Client: Which surface of the target, the bacterial protein-export chaperone SecB, does this 63-residue minibinder cover?

Target sequence: MKKRESKIINNEYKLEALSLINCTFKMKPLHSPESSISVDIKPSIKNTIDRTHEVEIVTNIRGTELDENMEEGSSSRRKKPWLEFSATYFLVITETKKTKEKDNMVIEASIKAVWPFIREFSQNMFFRAGIPAIIVPMNLLEIEK

Starting binder: GKDVDIYESPPELSFFMELGGKDEKYYAKVVDKDGKEAVKPVKSNITLDELFEVIRELVKELQ

Structure prediction before any mutation:
Amino acid sequence: MKKRESKIINNEYKLEALSLINCTFKMKPLHSPESSISVDIKPSIKNTIDRTHEVEIVTNIRGTELDENMEEGSSSRRKKPWLEFSATYFLVITETKKTKEKDNMVIEASIKAVWPFIREFSQNMFFRAGIPAIIVPMNLLEIEK
Amino acid sequence: GKDVDIYESPPELSFFMELGGKDEKYYAKVVDKDGKEAVKPVKSNITLDELFEVIRELVKELQ
Repeated sequence: MKKRESKIINNEYKLEALSLINCTFKMKPLHSPESSISVDIKPSIKNTIDRTHEVEIVTNIRGTELDENMEEGSSSRRKKPWLEFSATYFLVITETKKTKEKDNMVIEASIKAVWPFIREFSQNMFFRAGIPAIIVPMNLLEIEK
Repeated sequence: GKDVDIYESPPELSFFMELGGKDEKYYAKVVDKDGKEAVKPVKSNITLDELFEVIRELVKELQ
């Protein structure tokens, strides 16, 4: 018996559609020895009809030079960005079971569904731009079964 | 009651890392609708499931 741990989550949602609807990419040839890379994910449910949700996920990957006076835990001090990569994904996801799911559960399922797209697209863009492919190292190869 | 707008913005999720000469540091951050932040260091090979566990913890801290 395999895959018995995540099947509740996997069995609760069906991905009906997923598309990339917008992206922008802007980079400067800056290779400071110290940089901060952020991956910001901003999901929103745009429409819900019955148990079907239209979800928009905006991803922003930004590379900035680290401030040498950077305070621990403080991330509000930003220098000039050298990388700005934005991608907007639109997906349609349907609850397959009658469960009392909240918006955060729909959002989590949506992000998990789009995550391989984020990883693949960013890796391809960074490869074309000459940026090391390990900028998003939490991928993601360790997403379960 | 929340019967006004069915389309709302959930907390913004942020994952960031610092790259430099000596070591690499990784963090998870949540920013709620009021702009309050919670941040926690995470390992570089954190899985997506582990990341959402951290995200849930950070959301609770902001409440």

Consultant: Its first strand pairs with the target strand running from Ser35 to Ile41, while its helix lies against target Glu108, Ile111, Lys112 and Trp115. All structures and binding effects here are computed, and none is measured. Each round is compared with the reference, the best design so far.

Client: Does I46L+D49N render the binder less effective at binding the target?

Consultant: Yes, it is predicted to be less effective, with no reliable pose. Binder Ile46, in a loop, has no stable contact, while helix residue Asp49 forms a salt bridge with target Lys112. Asparagine lacks that charge, but neither edit can be singled out.

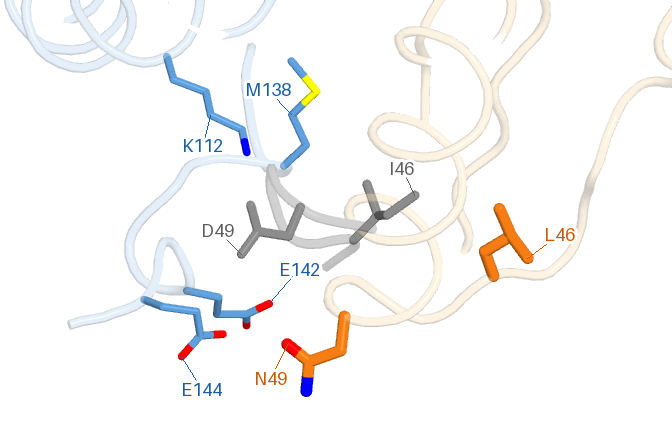
I46L+D49N overlaid on the earlier pose near target Lys112 and Glu144, with old side chains gray, new ones orange and target residues blue. The close-ups each come from a single predicted structure, whose polar contacts are dashed; the discussion ignores those that don't recur across predictions.

Client: Report the expected outcome of Y27F.

Consultant: Likely comparable to the reference. Tyr27, on the binder's second strand, has no lasting contact. Phenylalanine touches target Gly73, but the pose shifts and binder Pro10 leaves target Pro43. The starting design stays.

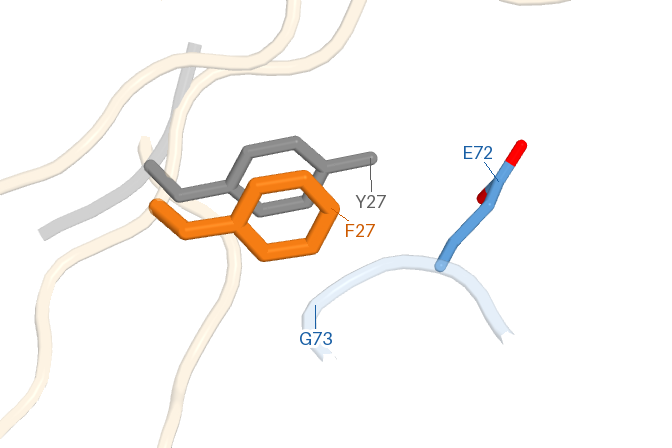
Y27F with target Glu72 and Gly73.

Client: Should L19F go into affinity maturation?

Consultant: Optional; predicted binding seems unaffected, so it is left out. This first-strand position keeps its backbone hydrogen bond to target Ser35. In a shifted pose the ring also rests on target Ile134 and Pro137, without evident benefit.

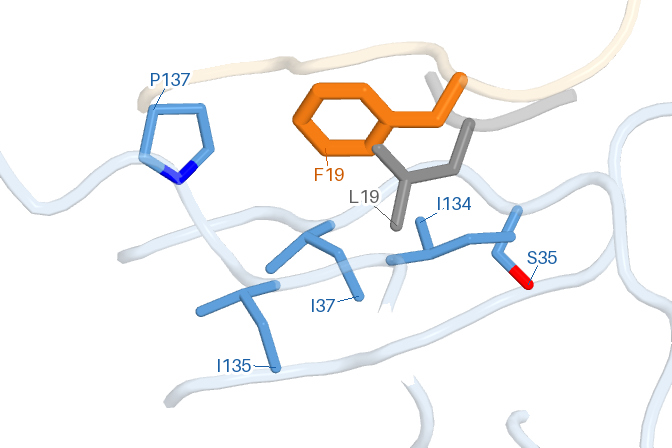
L19F with target Ser35, Ile134 and Pro137.

Client: Would D49Y be preferred over the reference?

Consultant: No, the reference is predicted to bind better. Tyrosine replaces the binder's charged partner for target Lys112 with a bulky, neutral ring. Either charge or size could matter, but the pose is too uncertain to tell.

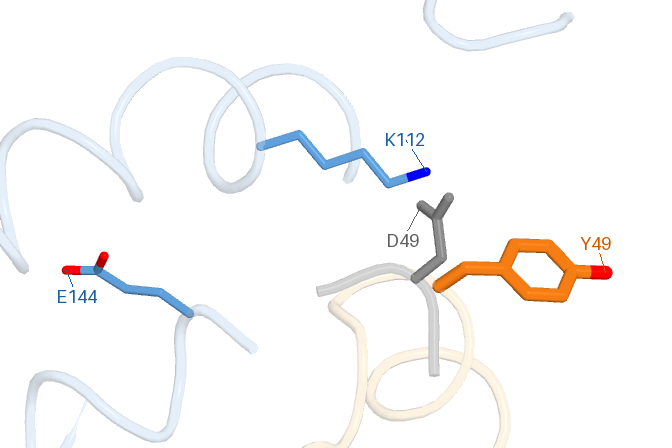
D49Y with target Lys112 and Glu144.

Client: Should M17I be considered a downgrade?

Consultant: No, it is modelled as a lateral move and is not kept. Binder Met17 pairs its backbone with target Ile37 and packs against Ile37 and Pro137. Isoleucine pairs with target Ile41 instead, and binder Leu13 and Phe15 lose their backbone bonds, suggesting that the strand slides into another register.

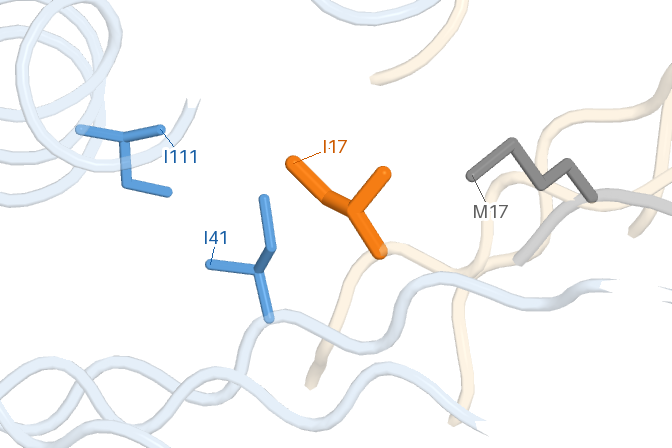
M17I near target Ile41 and Ile111, with the old binder overlaid on the new pose.

Client: Does F52S make this a better binder?

Consultant: No, a worse one by prediction, with no dependable pose. Phe52, on the binder's helix, lies against target Glu108, Ile111 and Lys112. Small, polar serine probably cannot cover the isoleucine and the carbon stems of its charged neighbours.

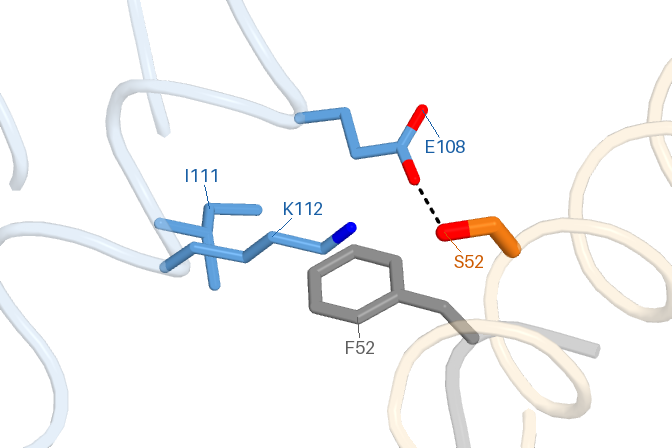
F52S with target Glu108, Ile111 and Lys112.

Client: Does Y26F+D49P render the binder less effective?

Consultant: Yes, less effective in the prediction, and its placement is uncertain. Binder Tyr26, a second-strand residue touching target Pro137, loses its hydroxyl, while proline removes the charge facing target Lys112. Their separate effects are unresolved.

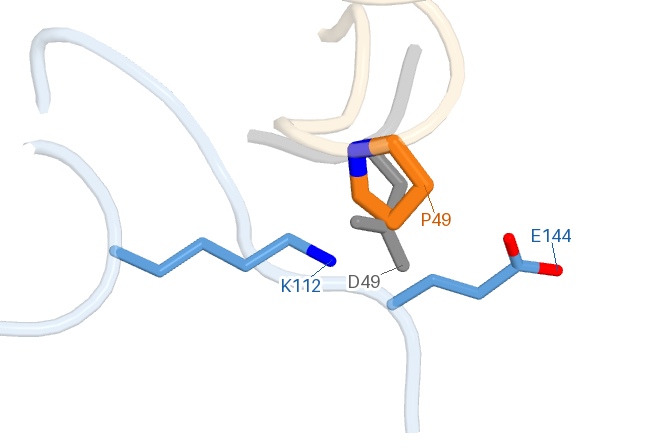
The D49P edit with target Lys112 and Glu144.

Client: What outcome is expected for F15K?

Consultant: Likely comparable to the reference, which stays. Binder Phe15 makes a backbone hydrogen bond with target Val39, whereas lysine only grazes target Asp40. The pose is different, so this says little about whether lysine suits the original arrangement.

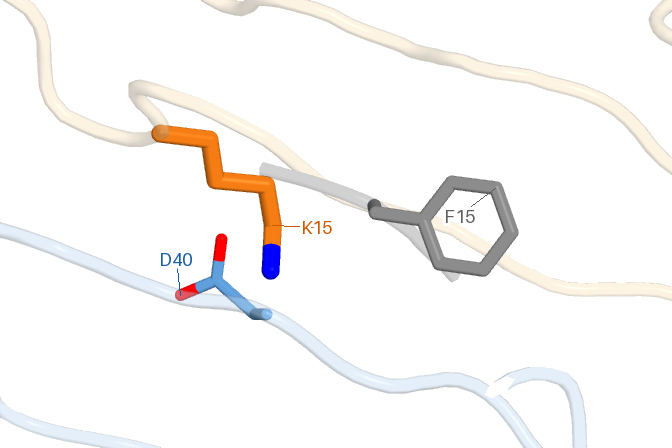
F15K near target Asp40, with the old binder overlaid on the new pose.

Client: Should F52K go into affinity maturation?

Consultant: No; it seems to undermine predicted binding severely, and no credible pose emerges. Lysine would put a positive charge beside target Ile111 and Lys112 in place of the binder's ring. Together with serine, this suggests the site needs a large nonpolar group.

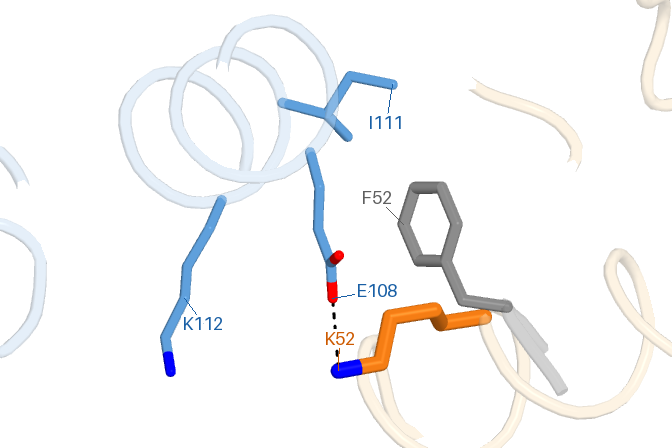
F52K with target Glu108, Ile111 and Lys112.

Client: Would E18R be preferred over the reference?

Consultant: No; neither is predicted to bind better. Glutamate and arginine at this first-strand position both lean on target Leu66, so a long side chain may matter more than its charge. A new salt bridge between binder Lys25 and target Glu72 brings no clear gain.

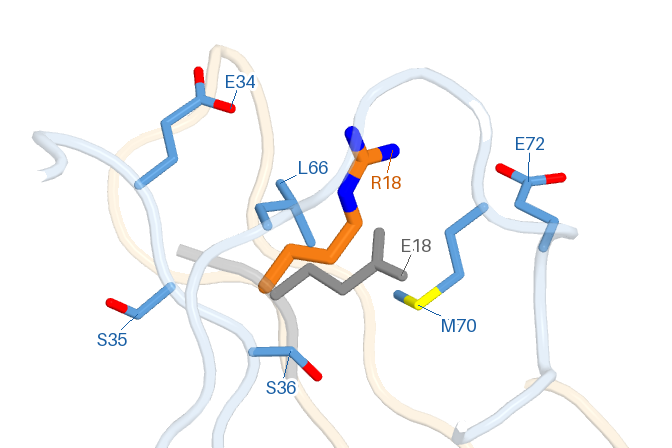
E18R with target Leu66, Met70 and Glu72.

Client: Is G20R a downgrade?

Consultant: No, a large predicted upgrade, and it becomes the reference. Gly20, at the end of the binder's first strand, only brushes target Pro33 and Glu34. Arginine packs against target Leu66 and hydrogen-bonds to the backbone of Met70. The pose shifts, bringing binder Phe16 and Glu18 to target Gly73, though binder Met17 leaves target Pro137. Arginine's reach and hydrogen-bond donors probably help secure this target loop.

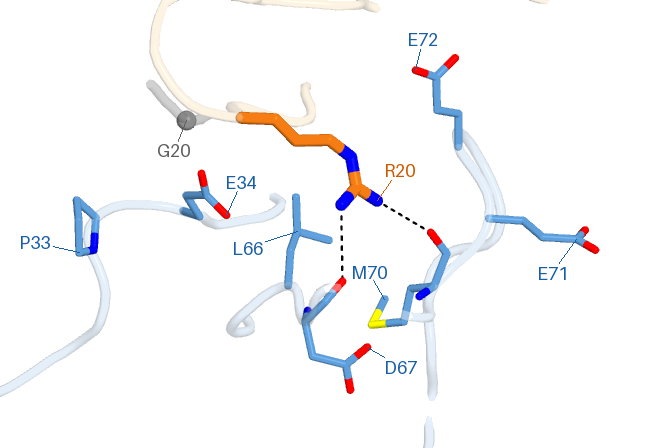
G20R with target Pro33, Glu34, Leu66 and Met70.

Client: Does V4P+L19R make this a better binder?

Consultant: Yes, the prediction is better, and both edits carry forward. Binder loop position 4 has no stable contact before or after. Binder Arg19 keeps the backbone bond to target Ser35 and adds hydrogen bonds to the backbones of Ile134 and Ile135, which leucine and phenylalanine side chains cannot make. Binder Met17 now packs against target Pro137 and Leu140, and binder Phe15 trades Pro137 for Ile143. Arginine is a plausible contributor, but it is not tested alone.

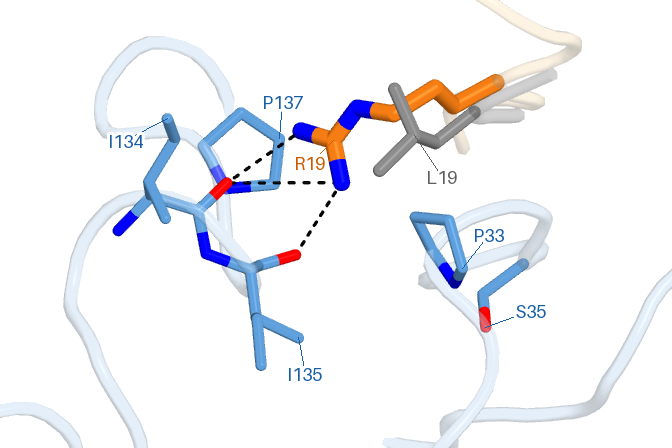
The L19R edit with target Ser35, Ile134 and Ile135.

Client: Does P11D render the binder less effective?

Consultant: No, it is predicted to be more effective and joins the reference. Pro11, at the start of the binder's first strand, only skims target Ile41 and Pro43. Aspartate forms a salt bridge with target Lys42. Binder Tyr7 also gains a hydrogen bond to target Glu108, and binder Ser9 one to the backbone of target Asn104, so the charge pair may steady this whole end.

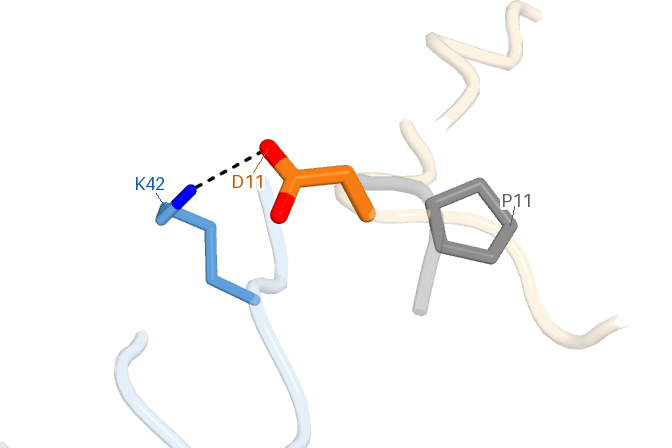
P11D with target Lys42.

Client: Report the expected outcome of F16Y+R56L.

Consultant: Likely much impaired. On the binder's strand, Tyr16 keeps phenylalanine's contact with target Ser38 and adds a hydrogen bond to the Gly73 backbone. On its helix, Leu56 gives up arginine's salt bridge with target Glu108. The binder's Tyr7 hydrogen bond and Asp11 salt bridge also disappear. Losing arginine is the likelier cause, though the pairing leaves that open.

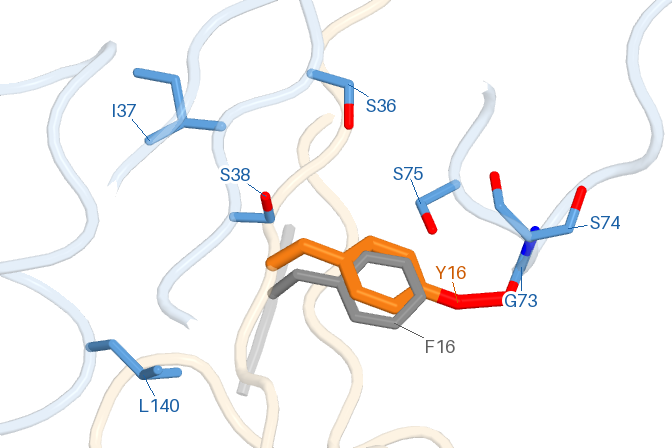
The F16Y edit with target Ser38 and Gly73.

Client: Should D49P, by itself, go into affinity maturation?

Consultant: Optional; computed binding seems unaffected, and it is not adopted. Proline loses the salt bridge to target Lys112, and binder Phe52 leaves that lysine too. The bridge is thus dispensable in this reference. The added strand contacts may compensate for a loss the starting design tolerates less well.

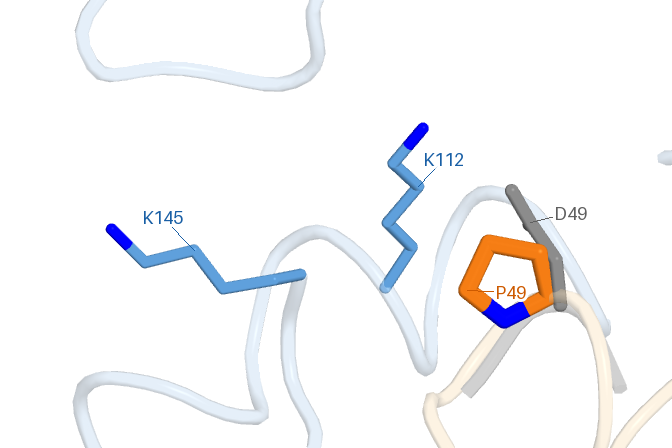
D49P with target Lys112 and Lys145.

Client: Would E18A+R56I be preferred over the reference?

Consultant: No, the reference is predicted to bind far better, and the variant has no trustworthy pose. Alanine shortens the binder side chain resting on target Leu66, and isoleucine cannot form a salt bridge with target Glu108. Both variants lacking binder Arg56 fare badly, which implicates it, although each carries another edit.

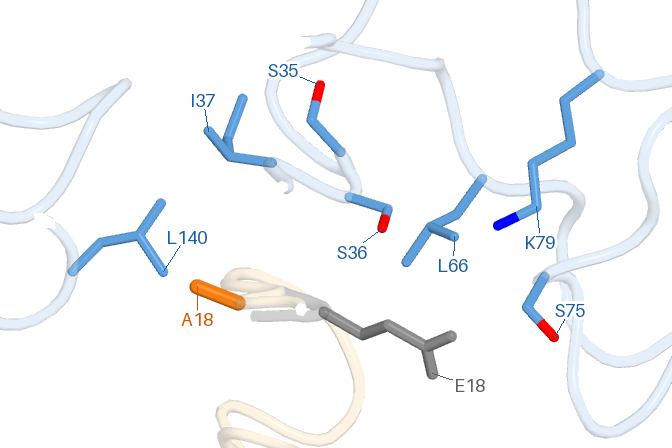
The E18A edit overlaid on the earlier pose near target Ser36 and Leu66.

Client: Should S9N count as a downgrade?

Consultant: No, essentially a lateral move in the prediction, so serine stays. This binder loop residue exchanges a hydrogen bond to the backbone of target Asn104 for packing against Asn104 and Ile107, apparently an even trade.

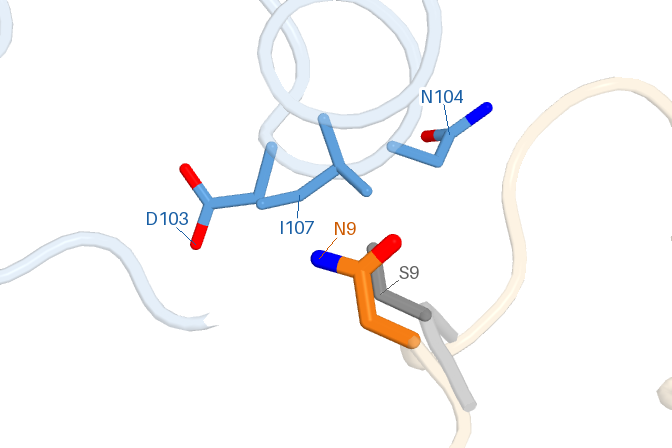
S9N with target Asn104 and Ile107.

Client: Does E12D make this a better binder?

Consultant: No, it is predicted to be far worse. Glu12, on the binder's first strand, packs against target Lys42 despite sitting near the like-charged Asp40. Aspartate, one carbon shorter, merely brushes target Ile41 and Pro43. The pose shifts, and binder Tyr7 and Ser9 lose their hydrogen bonds; new packing by binder Phe15 and Tyr26 does not make up for it. With charge unchanged, length seems to matter, perhaps along with aspartate's weaker preference for strands.

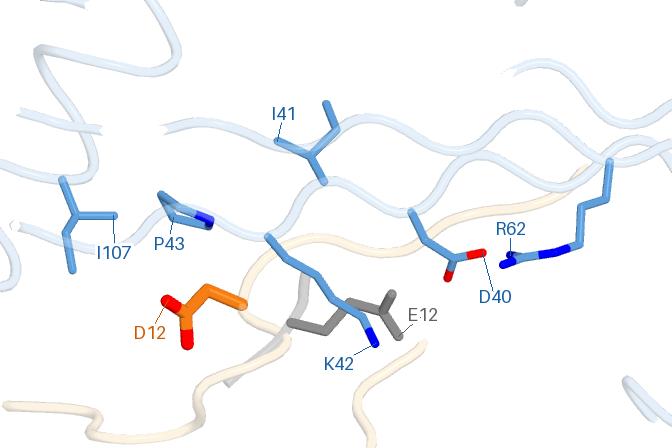
E12D with target Asp40, Ile41, Lys42 and Pro43.

Client: Does L48M render the binder less effective?

Consultant: No; it is modelled as equally effective, and leucine stays. Both side chains at this binder helix position pack against target Lys112, Trp115 and Ile143, so the patch appears to accept either hydrophobic shape. The backbone bond to target Ile143 and binder Tyr7's bond to target Glu108 drop out without a clear cost.

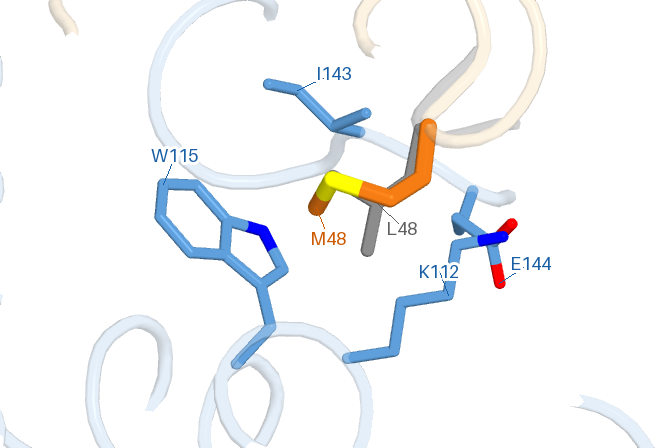
L48M with target Lys112, Trp115 and Ile143.

Client: Which design is best overall?

Consultant: The one carrying V4P+P11D+L19R+G20R. It is predicted to bind far better than the start, with a confidently modelled interface.

Final binder: GKDPDIYESPDELSFFMERRGKDEKYYAKVVDKDGKEAVKPVKSNITLDELFEVIRELVKELQ

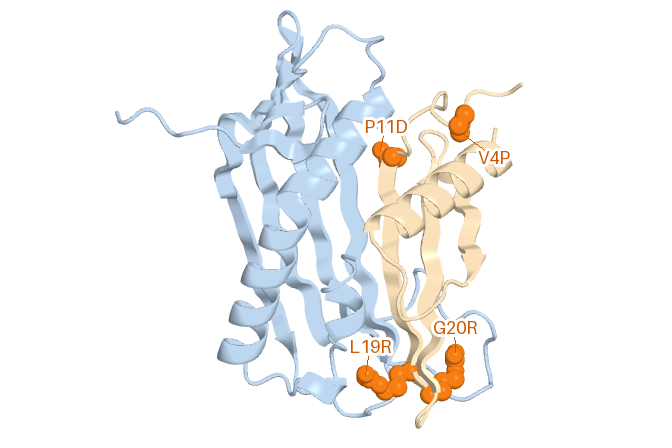
The final complex, with the target pale blue, the binder pale orange and side chains that differ from the start as orange spheres.

Client: What does this target want from a binder?

Consultant: The predictions favor a strand whose residues 13, 15, 17 and 19 pair backbones with target Ile41, Val39, Ile37 and Ser35, with side chains securing both ends. At one end, they favor binder Asp11 and the longer Glu12 against target Lys42. At the other, they favor Arg20 reaching the target's Leu66 loop, and probably Arg19 bonding to the backbone of target Ile134 and Ile135.

On the binder's helix, they favor a large nonpolar side chain such as Phe52 over target Ile111, leucine or methionine at 48 against target Trp115, and probably Arg56 opposite target Glu108. Asp49 is a reasonable default, though its salt bridge is dispensable in the improved design.

They argue against shortening binder Glu12, putting small polar or positively charged residues at 52 and, more tentatively, replacing Arg56 with a hydrophobic residue. Extra packing alone, as with L19F or Y27F, brings no predicted gain.